The site on the DUF2147 domain-containing protein posed a problem of mixed chemistry. Its strands carried lysine and arginine side chains, which are flexible and costly to strip of water, while a neighbouring loop offered nonpolar groups and backbone. A small helical binder had to accommodate both kinds of surface at once.

Target sequence: MNNRIWIQTVIGVMMCLGSIFTYADSIEGYWRSIDDRTGEQLTIIEIRKAPDNTYRGKIVYIYPNAQGVVVTHCVNCPPPYTGKPRLGLEVLTGLIEDPKKPDNFINGRIVESKTGKVYKGKARLTADGKRLHMRGYVGISALGRTVVWIRKDSANP

Starting minibinder, 75 residues: MPVSEEEMLDIAEWLEELAREAKARGIDPDDPELEDIEDSAEEIREVVASLDFTEEVKAQLRAKGRAFKARLAAQ

Here is the predicted structure of the unmutated complex.
Amino acid sequence: MNNRIWIQTVIGVMMCLGSIFTYADSIEGYWRSIDDRTGEQLTIIEIRKAPDNTYRGKIVYIYPNAQGVVVTHCVNCPPPYTGKPRLGLEVLTGLIEDPKKPDNFINGRIVESKTGKVYKGKARLTADGKRLHMRGYVGISALGRTVVWIRKDSANP
Amino acid sequence: MPVSEEEMLDIAEWLEELAREAKARGIDPDDPELEDIEDSAEEIREVVASLDFTEEVKAQLRAKGRAFKARLAAQ
């Protein structure tokens, strides 16, 4: 029996299995934001890593509210968001990987798209890769608020 | 008025104790409230030497700990 053929087959299978593990390592992709008080689906956000190595997230879909209305613009927001469309708004910028803690992200800037309020941002990707815990804060992060974004396979609602 | 460093470190230790109790009771390690409690304790320790905490901030951190403790008691 040819041991070289058997060894090559095993190595090939091991390489394919190694490729499977790359799906869980990135926060890039599509995320559904949820109102943590009501359970209402709010938006779909697309996160991509920019050339400057920061992660940016933009609204790619807006769910209708409880009255069936899509709120498309930031009408009552302060500058620079006054009257701007919510679709395409970069609600997350500047987020970087924490060099000290795997699956943790720091230095972010979060915009609440209904109000235009700006927060400092931190995040953690859960072990299963399916949830992103987004924390927004003004002073210290210990007094911030964490909401959970749920991973989606696509921009589709 | 600034709160003493020792008082804030006592709060951090208390929050760490609550987190340990929650994990011992089988609370999901990815539970957002547990994460919040652990992150709060960590941040207090990171900044206590360089940041003045107010009585209002101290009260808010204590209230967060009490709410989490009440949740654990209801489990």

All structures and effects on binding were computed rather than measured, with each outcome resting on a model's assessment of the interface. Every variant was made from the best design so far, the incumbent, and compared with it. Mutations always refer to the binder. The starting design could not be placed on the target with confidence.

## Variant 1: V57A

V57A trimmed a valine in helix 3 that had no assignable target contacts. With this mutation, engagement of the target was predicted to be about the same. The binder still lacked a reliable pose, and the starting design was retained.

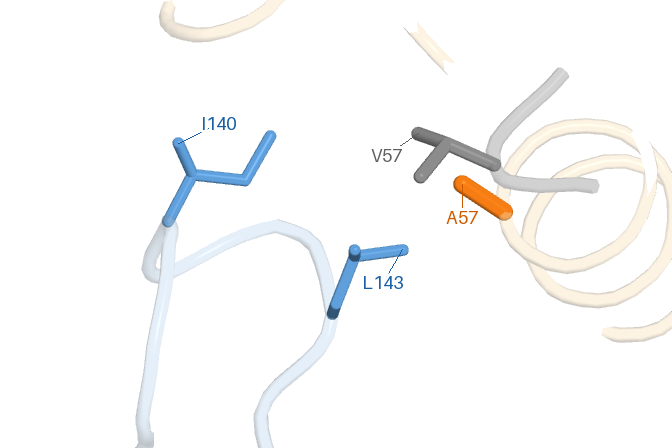
V57A with target I140 and L143; close-ups show the old side chain in gray, the new one in orange and target residues in blue. Throughout, dashed lines are the polar contacts of just the one model drawn; the description keeps to bonds found in a majority of the models.

## Variant 2: D39N

D39N exchanged a helix 2 carboxylate, whose partners were unknown, for a neutral amide. The change was expected to leave the complex essentially unchanged and was not kept. With the placement still uncertain, this said little about the value of the charge.

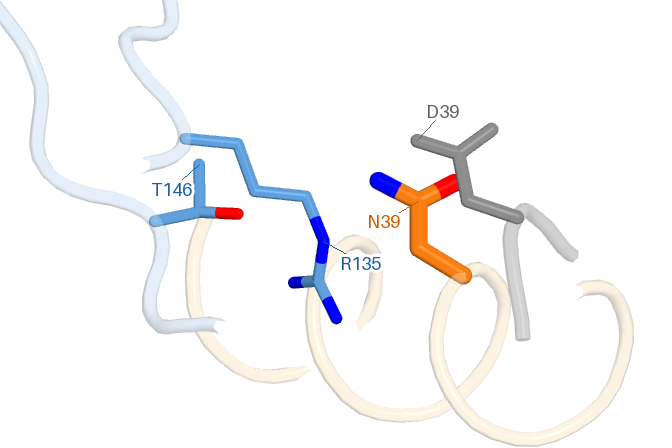
D39N with target R135 and T146.

## Variant 3: E42D

E42D shortened another helix 2 acid with no established contacts. Modelled binding afterwards was on par with that of the incumbent, which stayed. Drawing the charge closer to the backbone produced no dependable interface.

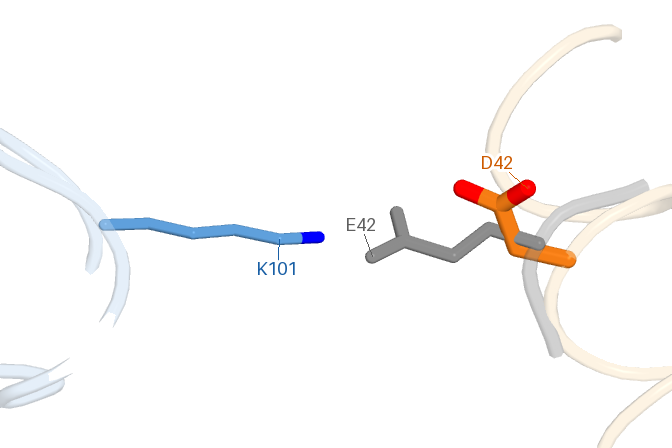
E42D with target K101.

## Variant 4: I44L

I44L moved the branch point of a nonpolar helix 2 side chain whose target neighbours were undefined. In this variant, predicted recognition was poorer than in the incumbent, and isoleucine was retained. Neither design had a trustworthy pose, so contacts could not explain the loss.

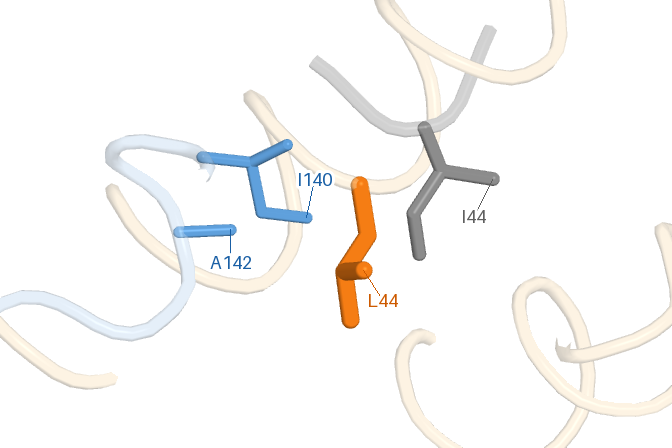
I44L with target I140 and A142.

## Variant 5: E17D

E17D removed a methylene from a helix 1 glutamate with no known target partner. The mutation left computed affinity about where it was. The binder's placement remained unresolved, and the change was dropped.

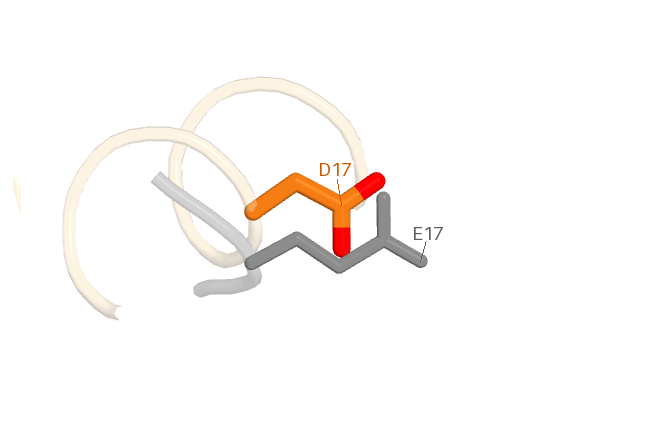
E17D, with no target residue near enough to be drawn.

## Variant 6: P32F

P32F replaced a proline early in helix 2, its contacts undetermined, with a large aromatic residue. With phenylalanine there, engagement was predicted to be roughly preserved. The added nonpolar surface did not settle the binder on the target, and proline stayed.

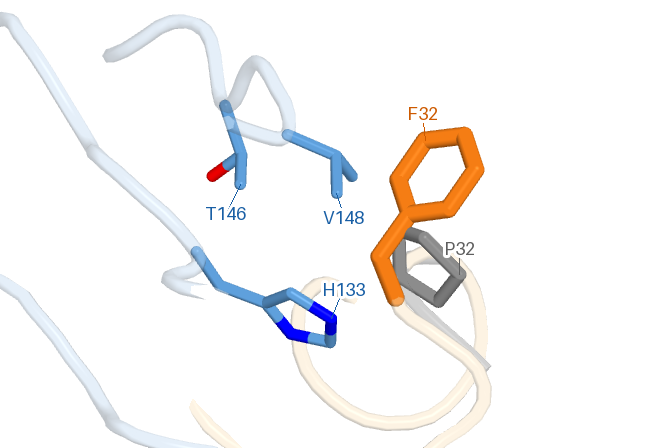
P32F with target H133, T146 and V148.

## Variant 7: S40I

S40I put a bulky hydrocarbon in place of a helix 2 serine with no defined partners. The mutation was expected to weaken the complex and was rejected. No reliable pose emerged to show whether the added bulk or the lost hydroxyl mattered.

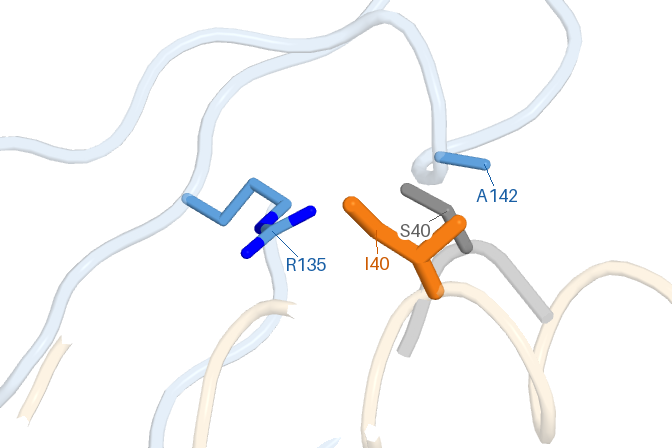
S40I with target R135 and A142.

## Variant 8: S40V

S40V replaced the same serine, still without assignable contacts, with a smaller branched residue. Modelled binding was again worse than the incumbent's, so serine remained. The pose stayed uncertain, but the two results suggested that this position preferred a small polar residue to a β-branched nonpolar one.

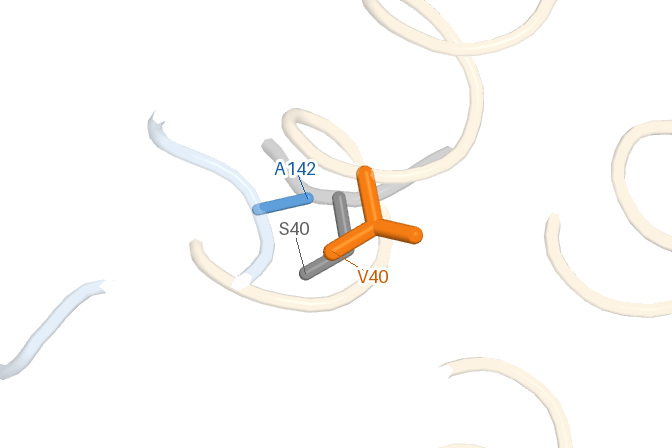
S40V with target A142.

## Variant 9: E35V

E35V exchanged a helix 2 glutamate of undetermined contacts for a compact nonpolar residue. In this variant, predicted recognition improved, and it became the incumbent. The binder now adopted a credible pose, with V35 resting against H133, T146 and V148 on the target's strands. Valine probably suited this patch because it could cover the ring and methyl groups without the cost of partly burying a charge.

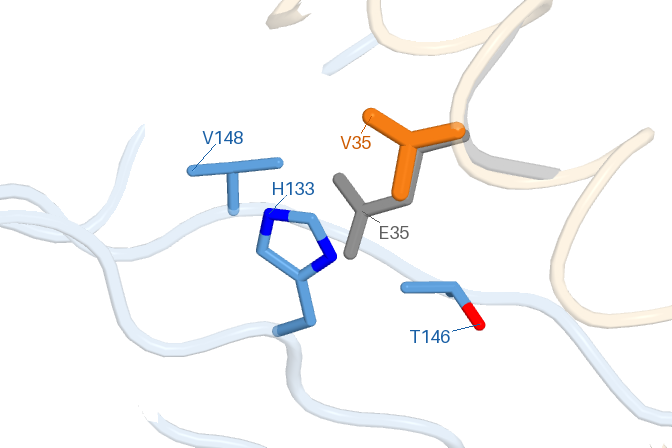
E35V with target H133, T146 and V148, the earlier binder superimposed on the variant's pose.

## Variant 10: V47E

V47E introduced an acid farther along helix 2, where valine had only grazed target S141. The mutation raised predicted affinity and was carried forward alongside E35V. E47 made only marginal contact with target K122, I140 and S141, while binder D30 gained a hydrogen bond to target H133. E47 formed no salt bridge, so the benefit may have come from longer-range attraction to the basic surface or a small shift in pose.

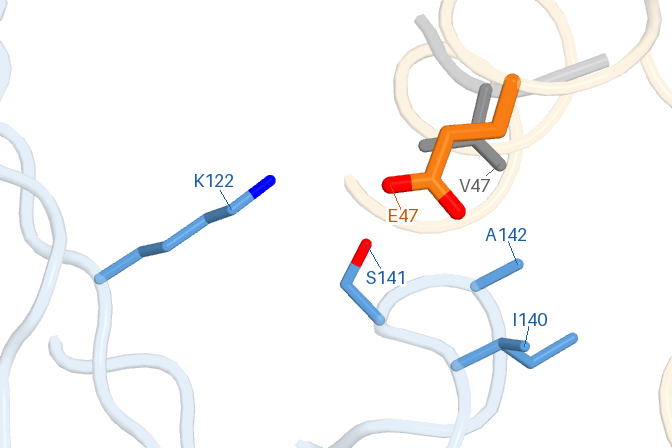
V47E with target K122, I140, S141 and A142.

## Variant 11: E43Y

E43Y altered a helix 2 glutamate that lay against target K122, S141 and A142, forming a salt bridge with K122 and a hydrogen bond to S141. With tyrosine there, engagement was predicted to be severely impaired, and the incumbent stood. The binder could no longer be placed reliably. The large, rigid ring probably fitted poorly between the target's strand and loop.

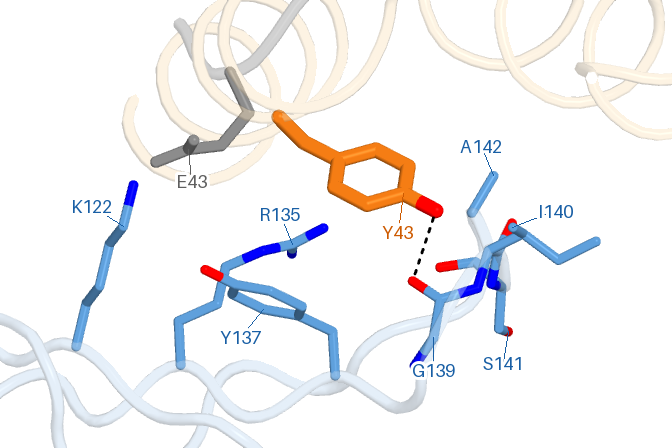
E43Y with target residues including K122, R135, Y137, S141 and A142.

## Variant 12: E43H

E43H substituted a smaller ring for the same glutamate, the partner of target K122 and S141. This mutation was expected to weaken the complex and was not adopted. Histidine kept the S141 hydrogen bond and lay against target K122, R135, S141 and A142, but the salt bridge disappeared, as did the bond from binder D30 to target H133. Accommodating a ring may have displaced the binder enough to disturb that distant contact.

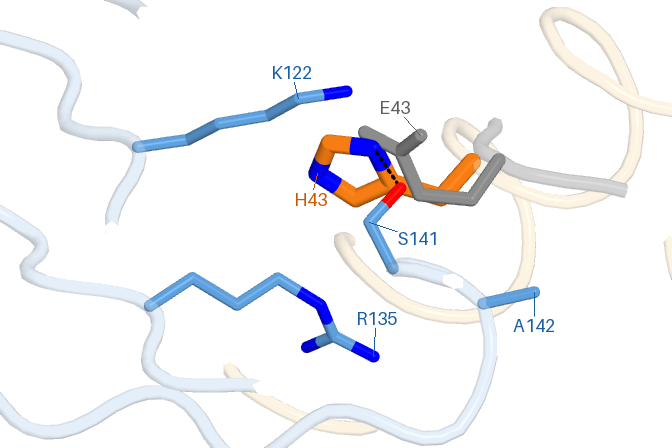
E43H with target K122, R135, S141 and A142.

## Variant 13: I44V

I44V shortened a helix 2 isoleucine that only brushed target A142. Computed binding was comparable to that of the incumbent, which was retained. Valine made the same glancing contact, suggesting that the extra carbon contributed little to the interface.

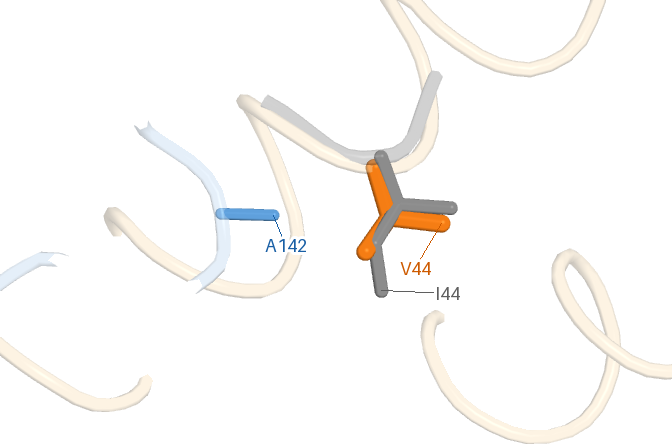
I44V with target A142.

## Variant 14: D39P

D39P placed proline within helix 2, where aspartate had rested on target R135 and hydrogen-bonded to target T146. In this variant, predicted recognition was far poorer, and aspartate was kept. The defined pose was lost. Proline lacks the amide hydrogen needed for helical hydrogen bonding, so it probably distorted the helix as well as removing the aspartate's contacts.

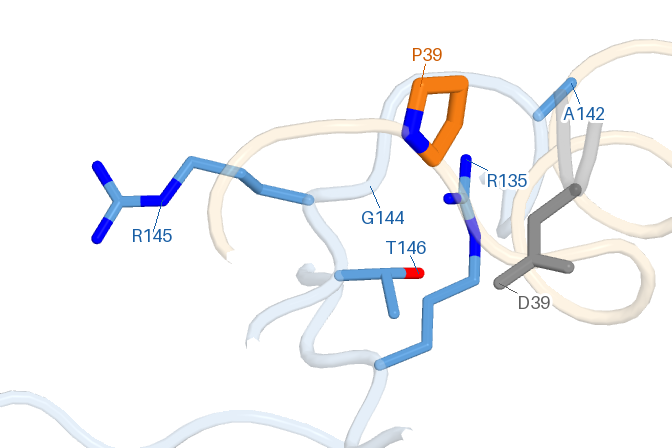
D39P superimposed on the earlier design's pose, with target R135, A142, G144, R145 and T146.

## Variant 15: V35Q

V35Q put a longer, polar side chain in place of the helix 2 valine that sat against target H133 and T146. The mutation compromised predicted affinity and was discarded. Glutamine still touched H133 and formed a hydrogen bond to target R124, but no longer covered T146. Since valine had outperformed both glutamate and glutamine, compact nonpolar packing seemed to matter here beyond the mere absence of charge.

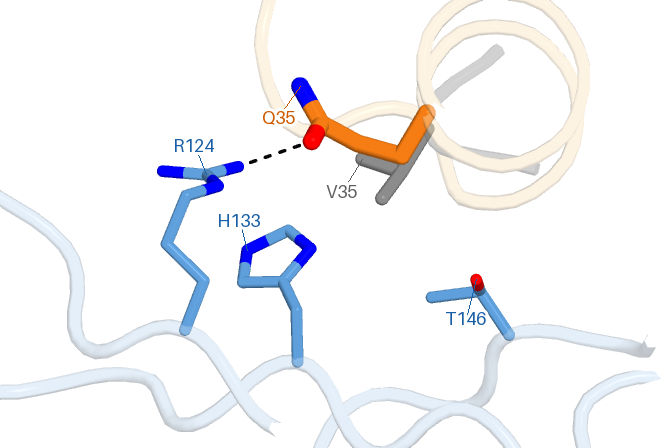
V35Q with target R124, H133 and T146.

## Variant 16: L51P

L51P changed a leucine in the loop after helix 2 that had leaned on target I140. With proline there, engagement was predicted to be enhanced, and the mutation joined E35V and V47E in the incumbent. P51 made no persistent contact with the target, so contacts did not explain the gain. Proline may instead have restricted the loop to a favourable shape.

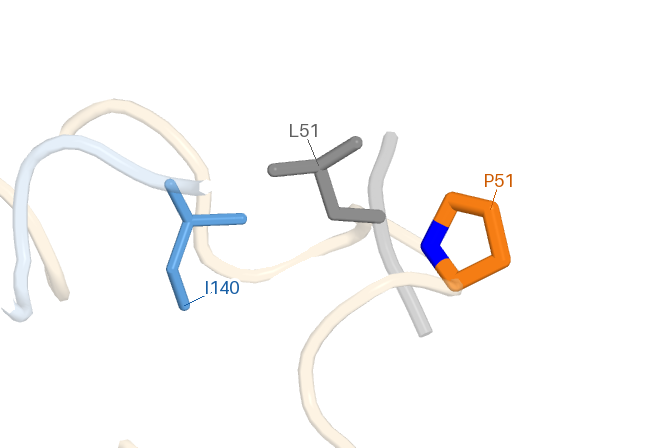
L51P with target I140.

## Variant 17: E43K

E43K reversed the charge of the helix 2 glutamate, which now touched target R135 and A142 besides bonding to K122 and S141. The mutation was expected to leave the complex about as stable as before and was not carried forward. Lysine lay against target R135, S141 and A142 without either bond. Hydrogen bonds from binder D30 to target H133 and from binder S40 to the target A142 backbone were also lost, while binder V35 gained contact with target V148. That packing may have compensated, with flexible lysine adapting where the rings had not. Negative charge at this position was evidently not indispensable.

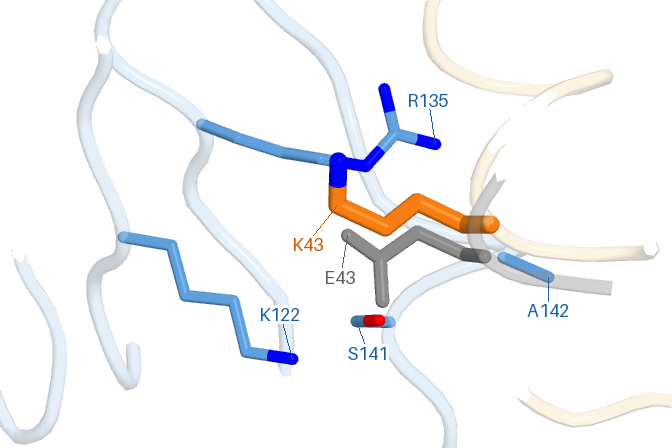
E43K with target K122, R135, S141 and A142.

## Variant 18: E43D

E43D shortened the same glutamate, which bridged to target K122, hydrogen-bonded to S141 and touched R135 and A142. Modelled binding was far better than the incumbent's, and the mutation was kept. Aspartate formed salt bridges with both K122 and R135, preserving the S141 hydrogen bond and the packing against S141 and A142, although binder D39 ceased to pack against target T146. The shorter side chain probably held its carboxylate where both basic groups could reach it, with less flexibility to lose on binding.

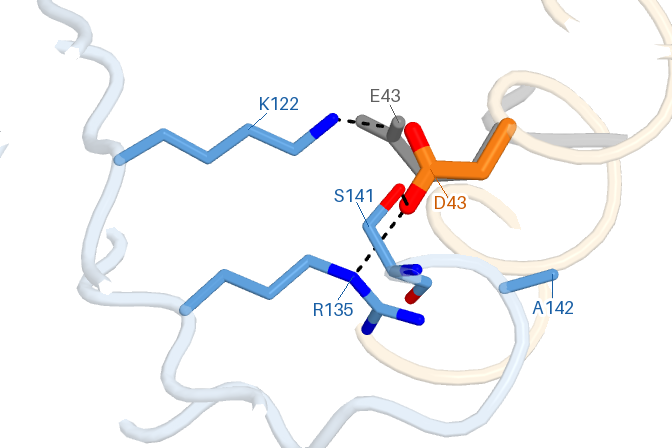
E43D with target K122, R135, S141 and A142.

## The resulting design and the site's preferences

The best design overall combined E35V, E43D, V47E and L51P. It was predicted to bind far better than the starting design, through a confidently modelled interface.

Final sequence: MPVSEEEMLDIAEWLEELAREAKARGIDPDDPELVDIEDSAEDIREEVASPDFTEEVKAQLRAKGRAFKARLAAQ

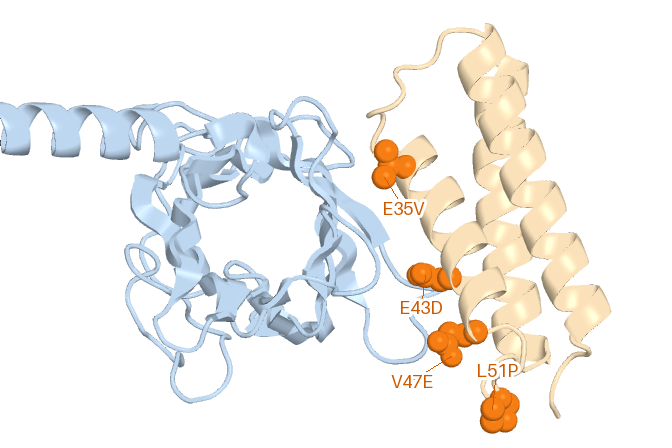
The final complex, with the target in pale blue, the binder in pale orange and the side chains that differ from the start as orange spheres.

The predictions favoured an acidic helix laid against the target's basic residues. Binder D43 paired with target K122 and R135, binder D36 with R135, and binder E42 and E46 with K101, while D30 in the preceding loop bonded to target R131 and H133. Further hydrogen bonds joined binder D36 and D39 to target T146, binder S40 to target R135 and the A142 backbone, and binder K64 to the target G144 backbone, despite the like charge of R135 nearby.

Nonpolar contacts flanked this polar centre. At one end, binder V35 covered target H133 and T146, and binder P32 rested on target D36. At the other, binder F53, V57, Q60 and L61 gathered around I140, A142 and L143 of the target loop. Many of these positions were never varied, or were varied only before a pose emerged, so their roles were inferred from the final model alone.

Among the residues tried, the predictions favoured a compact nonpolar side chain at binder position 35, a short acid at 43, serine at 40, a peripheral acid at 47 and proline in the loop at 51. They disfavoured long polar residues at 35, rings at 43 and proline within the helix at 39, as well as β-branched nonpolar residues at 40 and leucine at 44, although those last changes were judged without a reliable pose.